# Mutating a helical minibinder against a Hymenobacter STAS/SEC14 domain

The surface covered by the binder was a mostly helical face of a STAS/SEC14 domain-containing protein from Hymenobacter, where nonpolar side chains lay among polar and charged ones. All structures and binding outcomes below were computed, and none was measured.

Target sequence: MLDNPALLILGSTPALSVYYDAENQWLYADWQGAYKAGTAHRSAQLLVQCLQSYPCQKLLNSTLQVTSSWNGKEKWAGETLFPLLASFGIRYIACVYSKQWPARHSLDVAMEYTTQPFIVSFDDLATAYSWLQQTG

Starting binder, 87 residues: SIAAISREMPALTQKIFKVLEREERREDKASAAAEAGEPGDTEESRREAREDKRLLRELLEEIRKPRERREALAAREARRRRRHRRR

Here is the predicted structure of the unmutated complex.
């Protein structure tokens, strides 16, 4: 993803880099690192700002590089973050699991709280990317 | 018009960000209190959190309408451009 010349970096927080994929016209959110208190809300604000500047209906949401559990933010993600993104136009999210099992578990827990938008989780970025291209 | 819808969205977006910032401040205070060995969570704080969650749901519904209108206008333009290209 980072070596794709069609990707435009839009912004970052300590936990998240957001890119616009001009070829596919969607946002790519690349989460990374161990959970850090105080970053979840800033990351949500960044995503909303990106959606206002680059309106789109699809999000490629990677947690491949996340190294810890989400330390209790699973419910917030499912009940606040994902519906927030849906309210700003996202209809489809392809989520990519971390290879670290505590972070994988956190994504599964977050999905238990999530009712919108339509989200499918994948073990690898390429499969998620291909699915997102064909969806909609 | 798209311009009118766009003006509505910035105001609602600011309200949403204020709620999110307030949630973050409450979480920061709770964390600091817990580190100090004090109660990090009070009944007043829990009530404020519930009120903010309710407000956020209302704001997210309010922003949905202008967004849907903008999407409908853009879709109509896209269909019109495709017809012209095919001709």
């Amino acid at each position: 993803m980072l070596d794709n010349p069609a990707l435009l970096i839009l912004g970052s927080t300590p936990a998240l880099s957001v890119y616009y994929d001009a070829e596919n016209q969607w946002l790519y959110a690349d989460w990374q690192g161990a959970y850090k208190a105080g970053t979840a809300h800033r990351s949500a604000q960044l995503l909303v700002q990106c959606l206002q500047s680059y309106p789109c209906q699809k999000l490629l949401n990677s947690t491949l590089q996340v190294t810890s559990s989400w330390n209790g933010k699973e419910k917030w993600a499912g009940e606040t973050l994902f519906p927030l993104l849906a309210s700003f136009g996202i209809r489809y999210i392809a989520c990519v699991y971390s290879k670290q099992w505590p972070a994988r578990h956190s994504l599964d827990v977050a999905m238990e709280y999530t009712t919108q938008p339509f989200i499918v989780s994948f073990d690898d970025l390429a499969t998620a990317y291909s699915w997102l291209q064909q969806t909609g | 018009s798209i311009a009118a819808i766009s003006r509505e969205m910035p105001a609602l977006t600011q309200k949403i960000f204020k709620v999110l910032e307030r949630e973050e401040r409450r979480e920061d205070k709770a964390s600091a209190a817990a580190e100090a060995g004090e109660p990090g969570d009070t009944e007043e704080s829990r009530r404020e959190a519930r009120e903010d969650k309710r407000l956020l749901r209302e704001l997210l519904e309010e922003i949905r309408k202008p967004r849907e209108r903008r999407e409908a206008l853009a879709a109509r333009e896209a269909r019109r451009r495709r017809r012209h290209r095919r001709r």

In the starting model, binder helix 2 ran from target F88 and Q52 past V48 and H41 to K73. Helix 3 lay against target L84, S87 and F88, with a salt bridge from binder K53 to target E79. Each round mutated the incumbent, the best design up to that point.

## Round 1: E27→D/E62→Q

E27→D/E62→Q gave a predicted improvement on the starting binder and became the incumbent. In helix 2, the shorter D27 kept the salt bridge to target K73, while position 62 in helix 3 made no steady contact before or after. The contacts did not explain the gain.

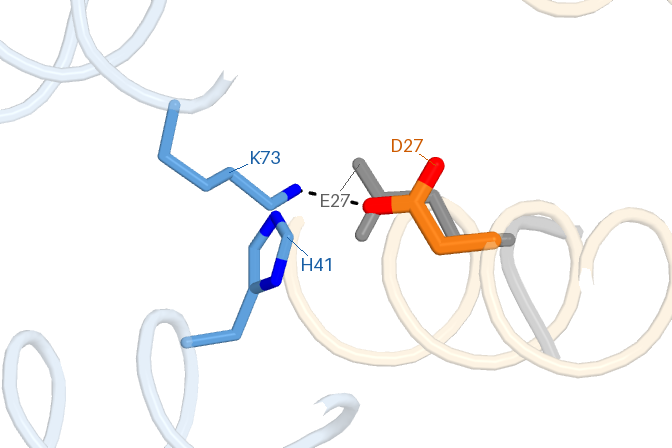
Binder E27→D beside target H41 and K73, with the old side chain gray, the new one orange and target residues blue. The close-ups each come from a single predicted structure, whose polar contacts are dashed; some don't hold up in repeat predictions, and the text doesn't count them.

## Round 2: E43→P/I63→H

As a variant of the incumbent, E43→P/I63→H was a weaker predicted binder and was dropped. In helix 3, I63 had packed on target S87 and F88; histidine kept the F88 contact and hydrogen-bonded to the S87 backbone. Binder R67 lost its packing on target G89. P43 made no steady contact, although proline can disturb a helix.

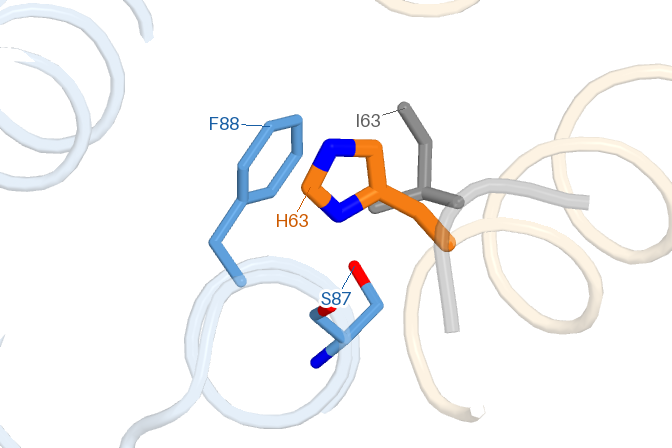
Binder I63→H with target S87 and F88.

## Round 3: I2→Y/T13→Y/E23→H/E71→W

When I2→Y/T13→Y/E23→H/E71→W was introduced, the computed verdict was severe impairment. Binder H23 packed on target W76 but gave up the glutamate's hydrogen bond to H41, and W71 traded a salt bridge with target R91 for packing on P55, C56 and Q57. Binder Y2 reached target G11, and Y13 kept the bond to Q52. Binder I16 and F17 lost contact with target F88 and Q49, respectively, suggesting that the added bulk unsettled existing packing.

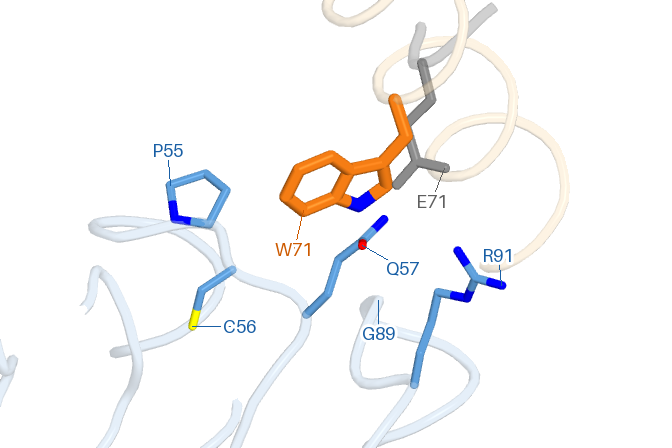
Binder E71→W with target P55, C56, Q57 and R91.

## Round 4: I5→Q/L20→Y/E71→Y

With I5→Q/L20→Y/E71→Y, the binder was predicted to bind far less tightly, and it could not be placed reliably. Binder L20, in helix 2, had lightly touched target H41, Q45, T80 and L84, a space that may be too small for tyrosine. The variant also removed the glutamate paired with target R91, while I5 had made no steady contact.

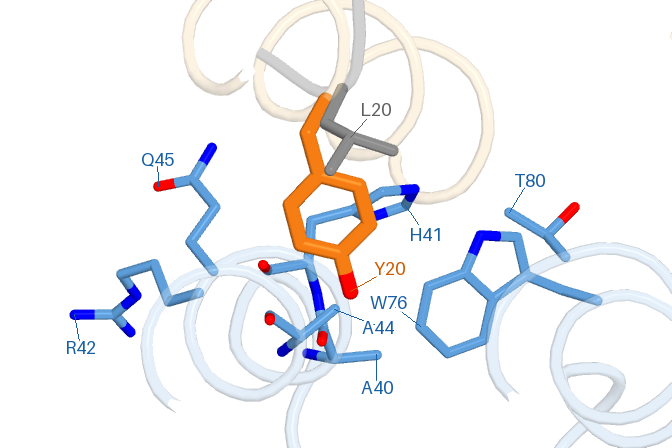
Binder L20→Y, laid onto the earlier design's pose, near target H41, A44, Q45, W76 and T80.

## Round 5: E24→G/D28→E/I63→H/R64→T

Predicted engagement of the target by the E24→G/D28→E/I63→H/R64→T variant intensified, and it became the incumbent. Glycine at 24 surrendered the salt bridge to target R42, but the longer E28, a helical turn away, took it over and packed on target A37 and G38. Binder E23 and D27 gained hydrogen bonds to target W76 and Y35, respectively, perhaps because glycine left room for a closer fit.

Binder H63 bonded to the target S87 backbone as in round 2, so that mutation did not in itself prevent a gain. T64, like the arginine before it, only grazed target S87.

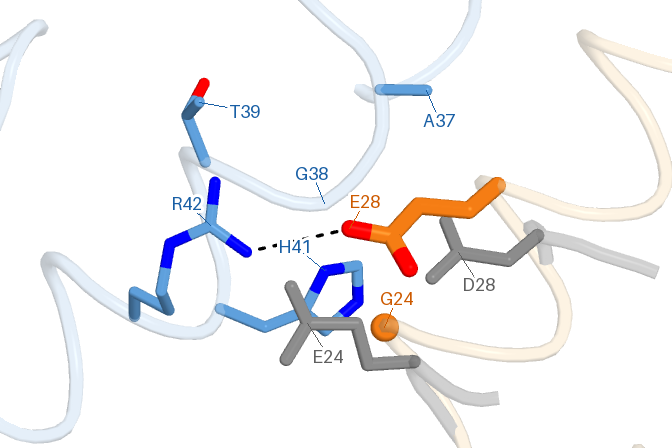
Binder E24→G/D28→E with target A37, G38, H41 and R42.

## Round 6: E43→P/L60→V

E43→P/L60→V brought essentially no predicted change, and the incumbent stayed. The smaller V60 in helix 3 still packed on target L84 but lost S87, while binder I16 gained contact with L84, possibly compensating. P43 again made no steady contact and was tolerated here.

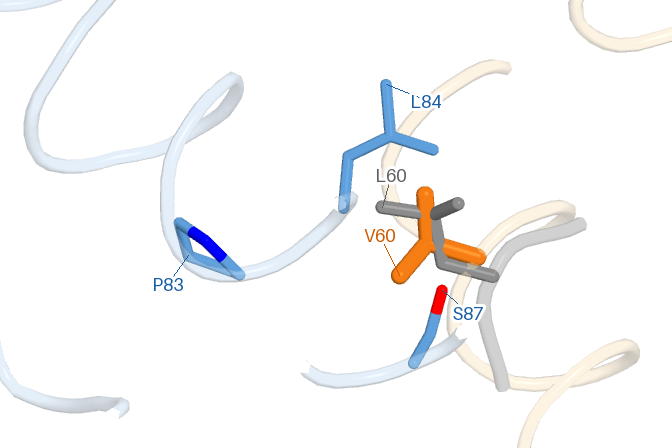
Binder L60→V with target P83, L84 and S87.

## Round 7: I5→E/F17→E/E28→R/R67→F

The I5→E/F17→E/E28→R/R67→F variant was a weaker predicted binder than the incumbent. Binder F17 had packed on target Q45, V48 and Q49, which glutamate only brushed. R28 lost the salt bridge to target R42, and F67 exchanged a hydrogen bond to the target S87 backbone for packing on F88 and G89. E5 made no steady contact. Lost aromatic packing and the charge reversal were both plausible causes.

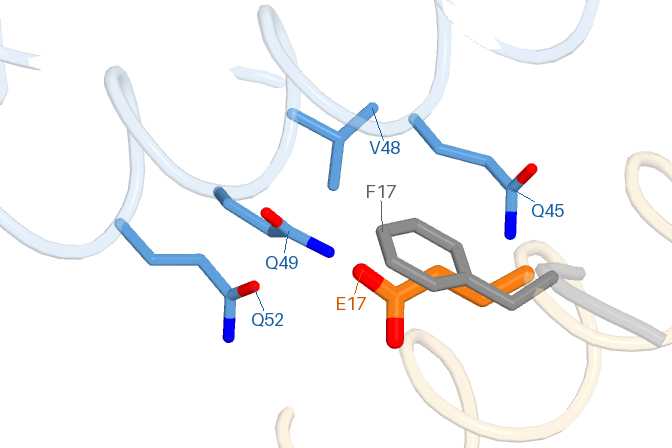
Binder F17→E with target Q45, V48, Q49 and Q52.

## Round 8: E21→H/E23→Y

Introducing E21→H/E23→Y impaired predicted binding. Binder E23 had hydrogen-bonded to target W76, whose ring NH suits a carboxylate, whereas tyrosine made only glancing contact. H21 lost a marginal contact with target Q45, so the missing hydrogen bond seemed the likelier cause.

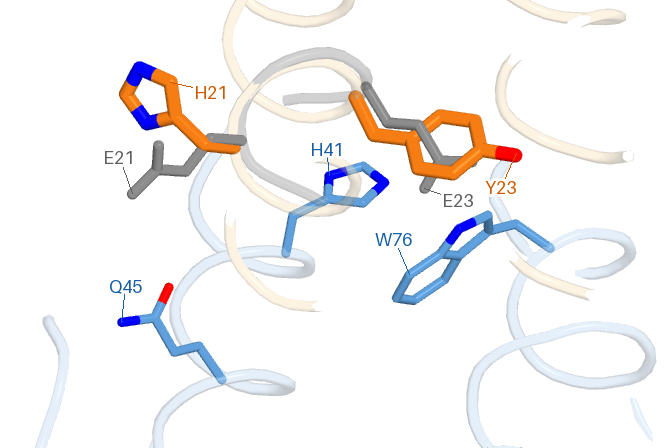
Binder E21→H/E23→Y with target H41, Q45 and W76.

## Round 9: I5→V/F17→A/E23→P/D27→L

With I5→V/F17→A/E23→P/D27→L, modelled binding was far weaker, and no dependable pose emerged. Alanine removed the ring that covered target V48, and proline put a helix breaker where the bond to target W76 had been. Leucine could not reproduce the polar bonds from binder D27 to target Y35, G38 and K73. I5 had lacked steady contacts, but any of the other losses could have mattered.

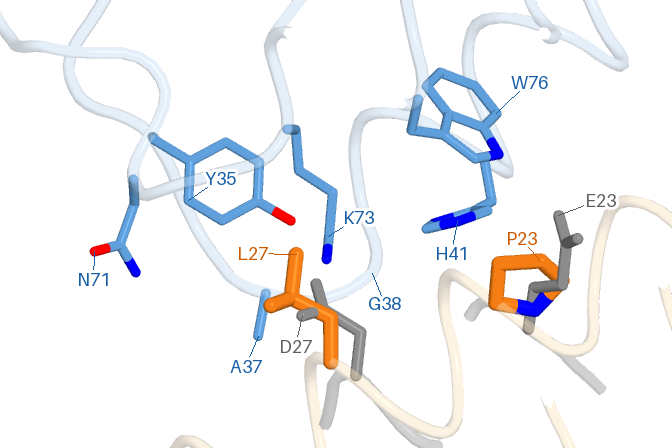
Binder E23→P/D27→L, laid onto the earlier design's pose, near target Y35, G38, H41, K73 and W76.

## Round 10: P10→N/F17→Y/E23→T/T64→Q

Computed engagement by the P10→N/F17→Y/E23→T/T64→Q variant waned. Binder Y17 preserved the aromatic packing and added a hydrogen bond to target Q52. However, the short T23 lost target W76, and binder D27 no longer packed on target K73, which may have outweighed that addition. Binder N10, in a loop, and Q64 stayed peripheral.

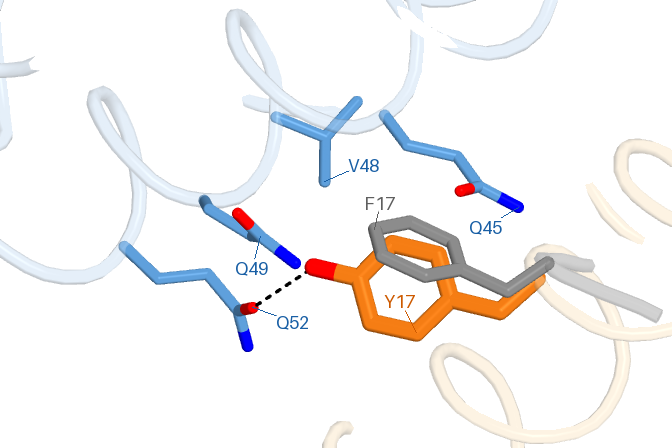
Binder F17→Y with target Q45, V48, Q49 and Q52.

## Round 11: F17→M/L20→K/L56→M/L60→E

F17→M/L20→K/L56→M/L60→E was a large predicted regression, with no reliable placement on the target. Charges replaced the binder leucines that had packed on target Q45 (L20) and on L84 and S87 (L60), and burying them would probably be costly. Methionines replaced the ring at 17 and a leucine that had grazed target T80; their effects could not be separated.

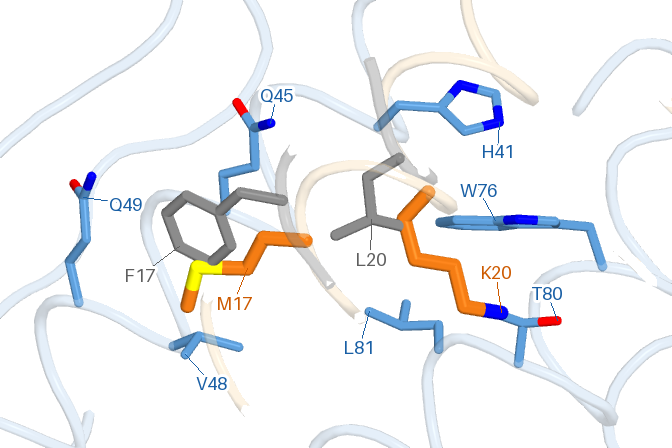
Binder F17→M/L20→K, laid onto the earlier design's pose, near target H41, Q45, V48, Q49 and W76.

## Round 12: E21→R/L56→M/R69→E

As a variant of the incumbent, E21→R/L56→M/R69→E was a stronger predicted binder and replaced it. The long, flexible M56 in helix 3 packed on target T80, which leucine had hardly reached. Binder L20 gained packing on target A44, and L60 on P83, although F17 lost a backbone hydrogen bond to target Q45. R21 remained marginal and E69 made no steady contact. Snugger packing was a plausible explanation, but no mutation was tested alone.

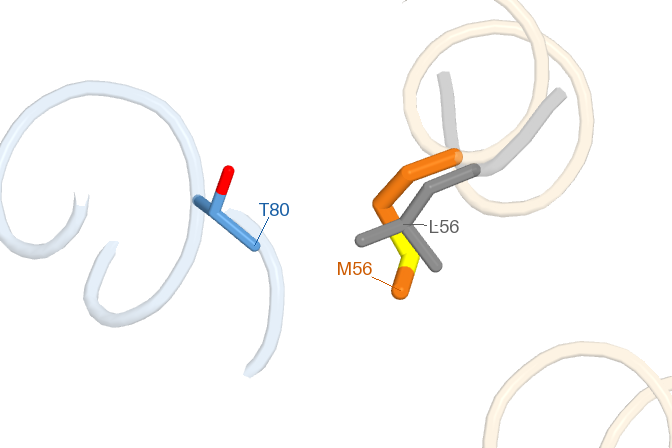
Binder L56→M with target T80.

## Round 13: K65→P/R86→P

When K65→P/R86→P was introduced, the computed verdict was no appreciable change, and the incumbent was kept. Neither binder position, one in helix 3 and one in the terminal loop, made steady target contact before or after.

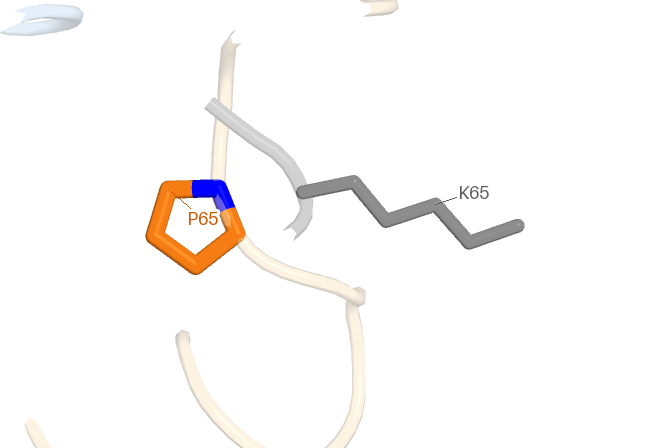
Binder K65→P, with no target residue close enough to be drawn.

## Round 14: P10→Q/L20→E/T64→Y

With P10→Q/L20→E/T64→Y, the binder was expected to bind far less tightly. Binder L20 had packed on target A44, Q45 and L84; glutamate instead hydrogen-bonded to H41 and W76. Binder E23 lost its own bond to W76, and D27 lost packing on target H41 and K73. The new acid thus seemed to sacrifice nonpolar packing while competing with its neighbor. Y64 packed on target S87, and Q10 made no steady contact.

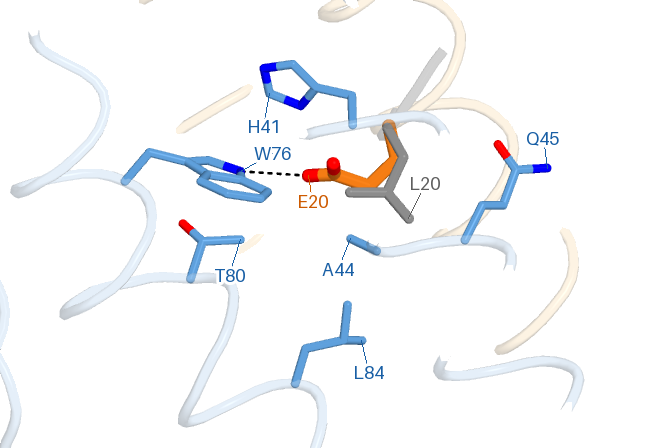
Binder L20→E with target H41, A44, Q45, W76 and L84.

## Round 15: I5→S/I16→Y/G24→Q/L60→M

Predicted engagement by the I5→S/I16→Y/G24→Q/L60→M variant persisted about unchanged, so it was not adopted. Binder Y16 kept target F88 while adding packing on L84 and a hydrogen bond to S87. M60 extended its packing to target S87, Q24 packed on target G38 and H41, and S5 bonded to target S53. These positions evidently had some latitude, but the added contacts brought no net gain.

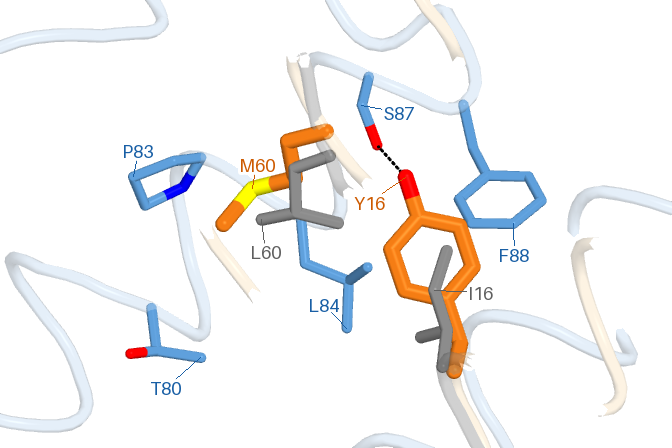
Binder I16→Y/L60→M with target P83, L84, S87 and F88.

## Round 16: E23→S/G24→H/D27→V

E23→S/G24→H/D27→V was a large predicted regression. Binder S23 still bonded to target W76, but V27 kept only packing on target K73, losing the salt bridge and the hydrogen bonds to Y35 and G38. H24 pressed against the target around G38, H41 and W76. The pose shifted: the binder's N-terminus met target I9, while L20 left target A44 and Q45. Lost polar anchoring and added bulk may both have contributed.

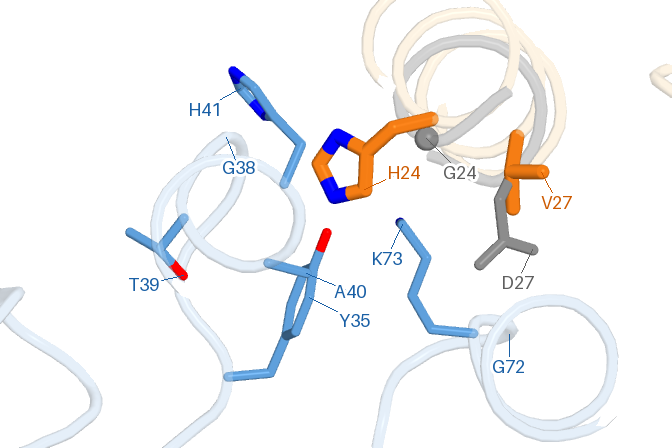
Binder G24→H/D27→V, with the old binder laid onto the new pose, near target Y35, G38, H41 and K73.

## Round 17: I16→L/F17→Q

The I16→L/F17→Q variant was a weaker predicted binder than the incumbent. Binder L16 kept target F88 and added L84. Q17 bonded to the target Q45 backbone and still packed on Q45 and V48, but lost Q49, and binder D27 lost packing on target H41 and K73. The amide was probably a poor substitute for the broad ring.

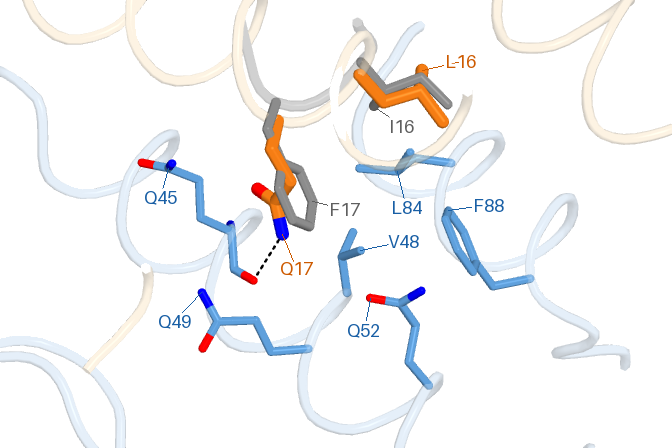
Binder I16→L/F17→Q with target Q45, V48, Q49, L84 and F88.

## Round 18: E8→L/R25→E/R81→T

Introducing E8→L/R25→E/R81→T left predicted binding about the same, and the incumbent stood. These binder positions, in a loop, helix 2 and helix 3, made no steady target contact with either side chain.

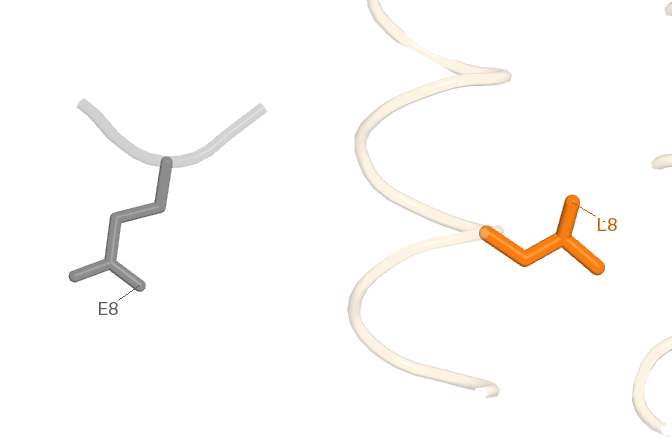
Binder E8→L, with the old binder laid onto the new pose and no target residue close enough to be drawn.

## The final design

The best design was the round 12 variant, carrying E21→R/E24→G/E27→D/D28→E/L56→M/E62→Q/I63→H/R64→T/R69→E. Its interface was modelled with confidence, and its predicted binding was far better than that of the start.

Final binder: SIAAISREMPALTQKIFKVLRREGRRDEKASAAAEAGEPGDTEESRREAREDKRLMRELLEQHTKPREEREALAAREARRRRRHRRR

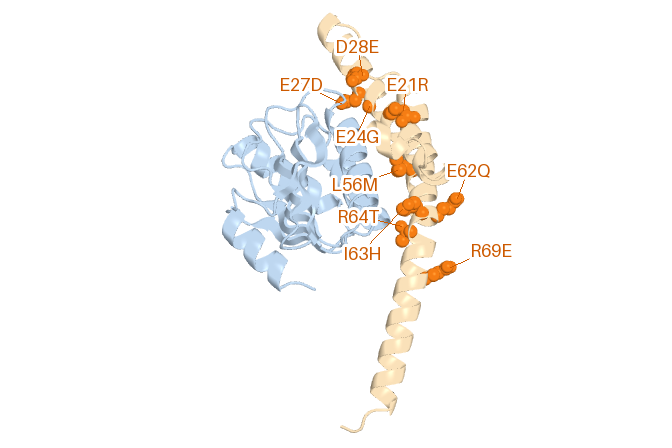
The final complex, with the target pale blue, the binder pale orange and side chains that differ from the start as orange spheres.

## What this target wants from a binder

Because mutations came in groups, these preferences are inferences. The predictions favored a nonpolar center, with binder F17 over target Q45, V48 and Q49, and L20 against A44, Q45 and L84. Every variant replacing either fared worse, especially those with tyrosine or a charge at 20.

Beside this center, they favored acidic binder residues: E23 for target W76, D27 for Y35, G38 and K73, and E28 for R42. Glycine or glutamine was acceptable at 24.

In helix 3, the favored design placed M56 on target T80, L60 on P83 and L84, and H63 on S87 and F88, with K53 paired to target E79. Binder position 60 also tolerated valine or methionine, and 16 tolerated tyrosine.

The predictions argued against charges in the nonpolar center, against removing the acids at 23, 27 and 28, and against adding bulk or hydrogen bonds at the expense of existing contacts.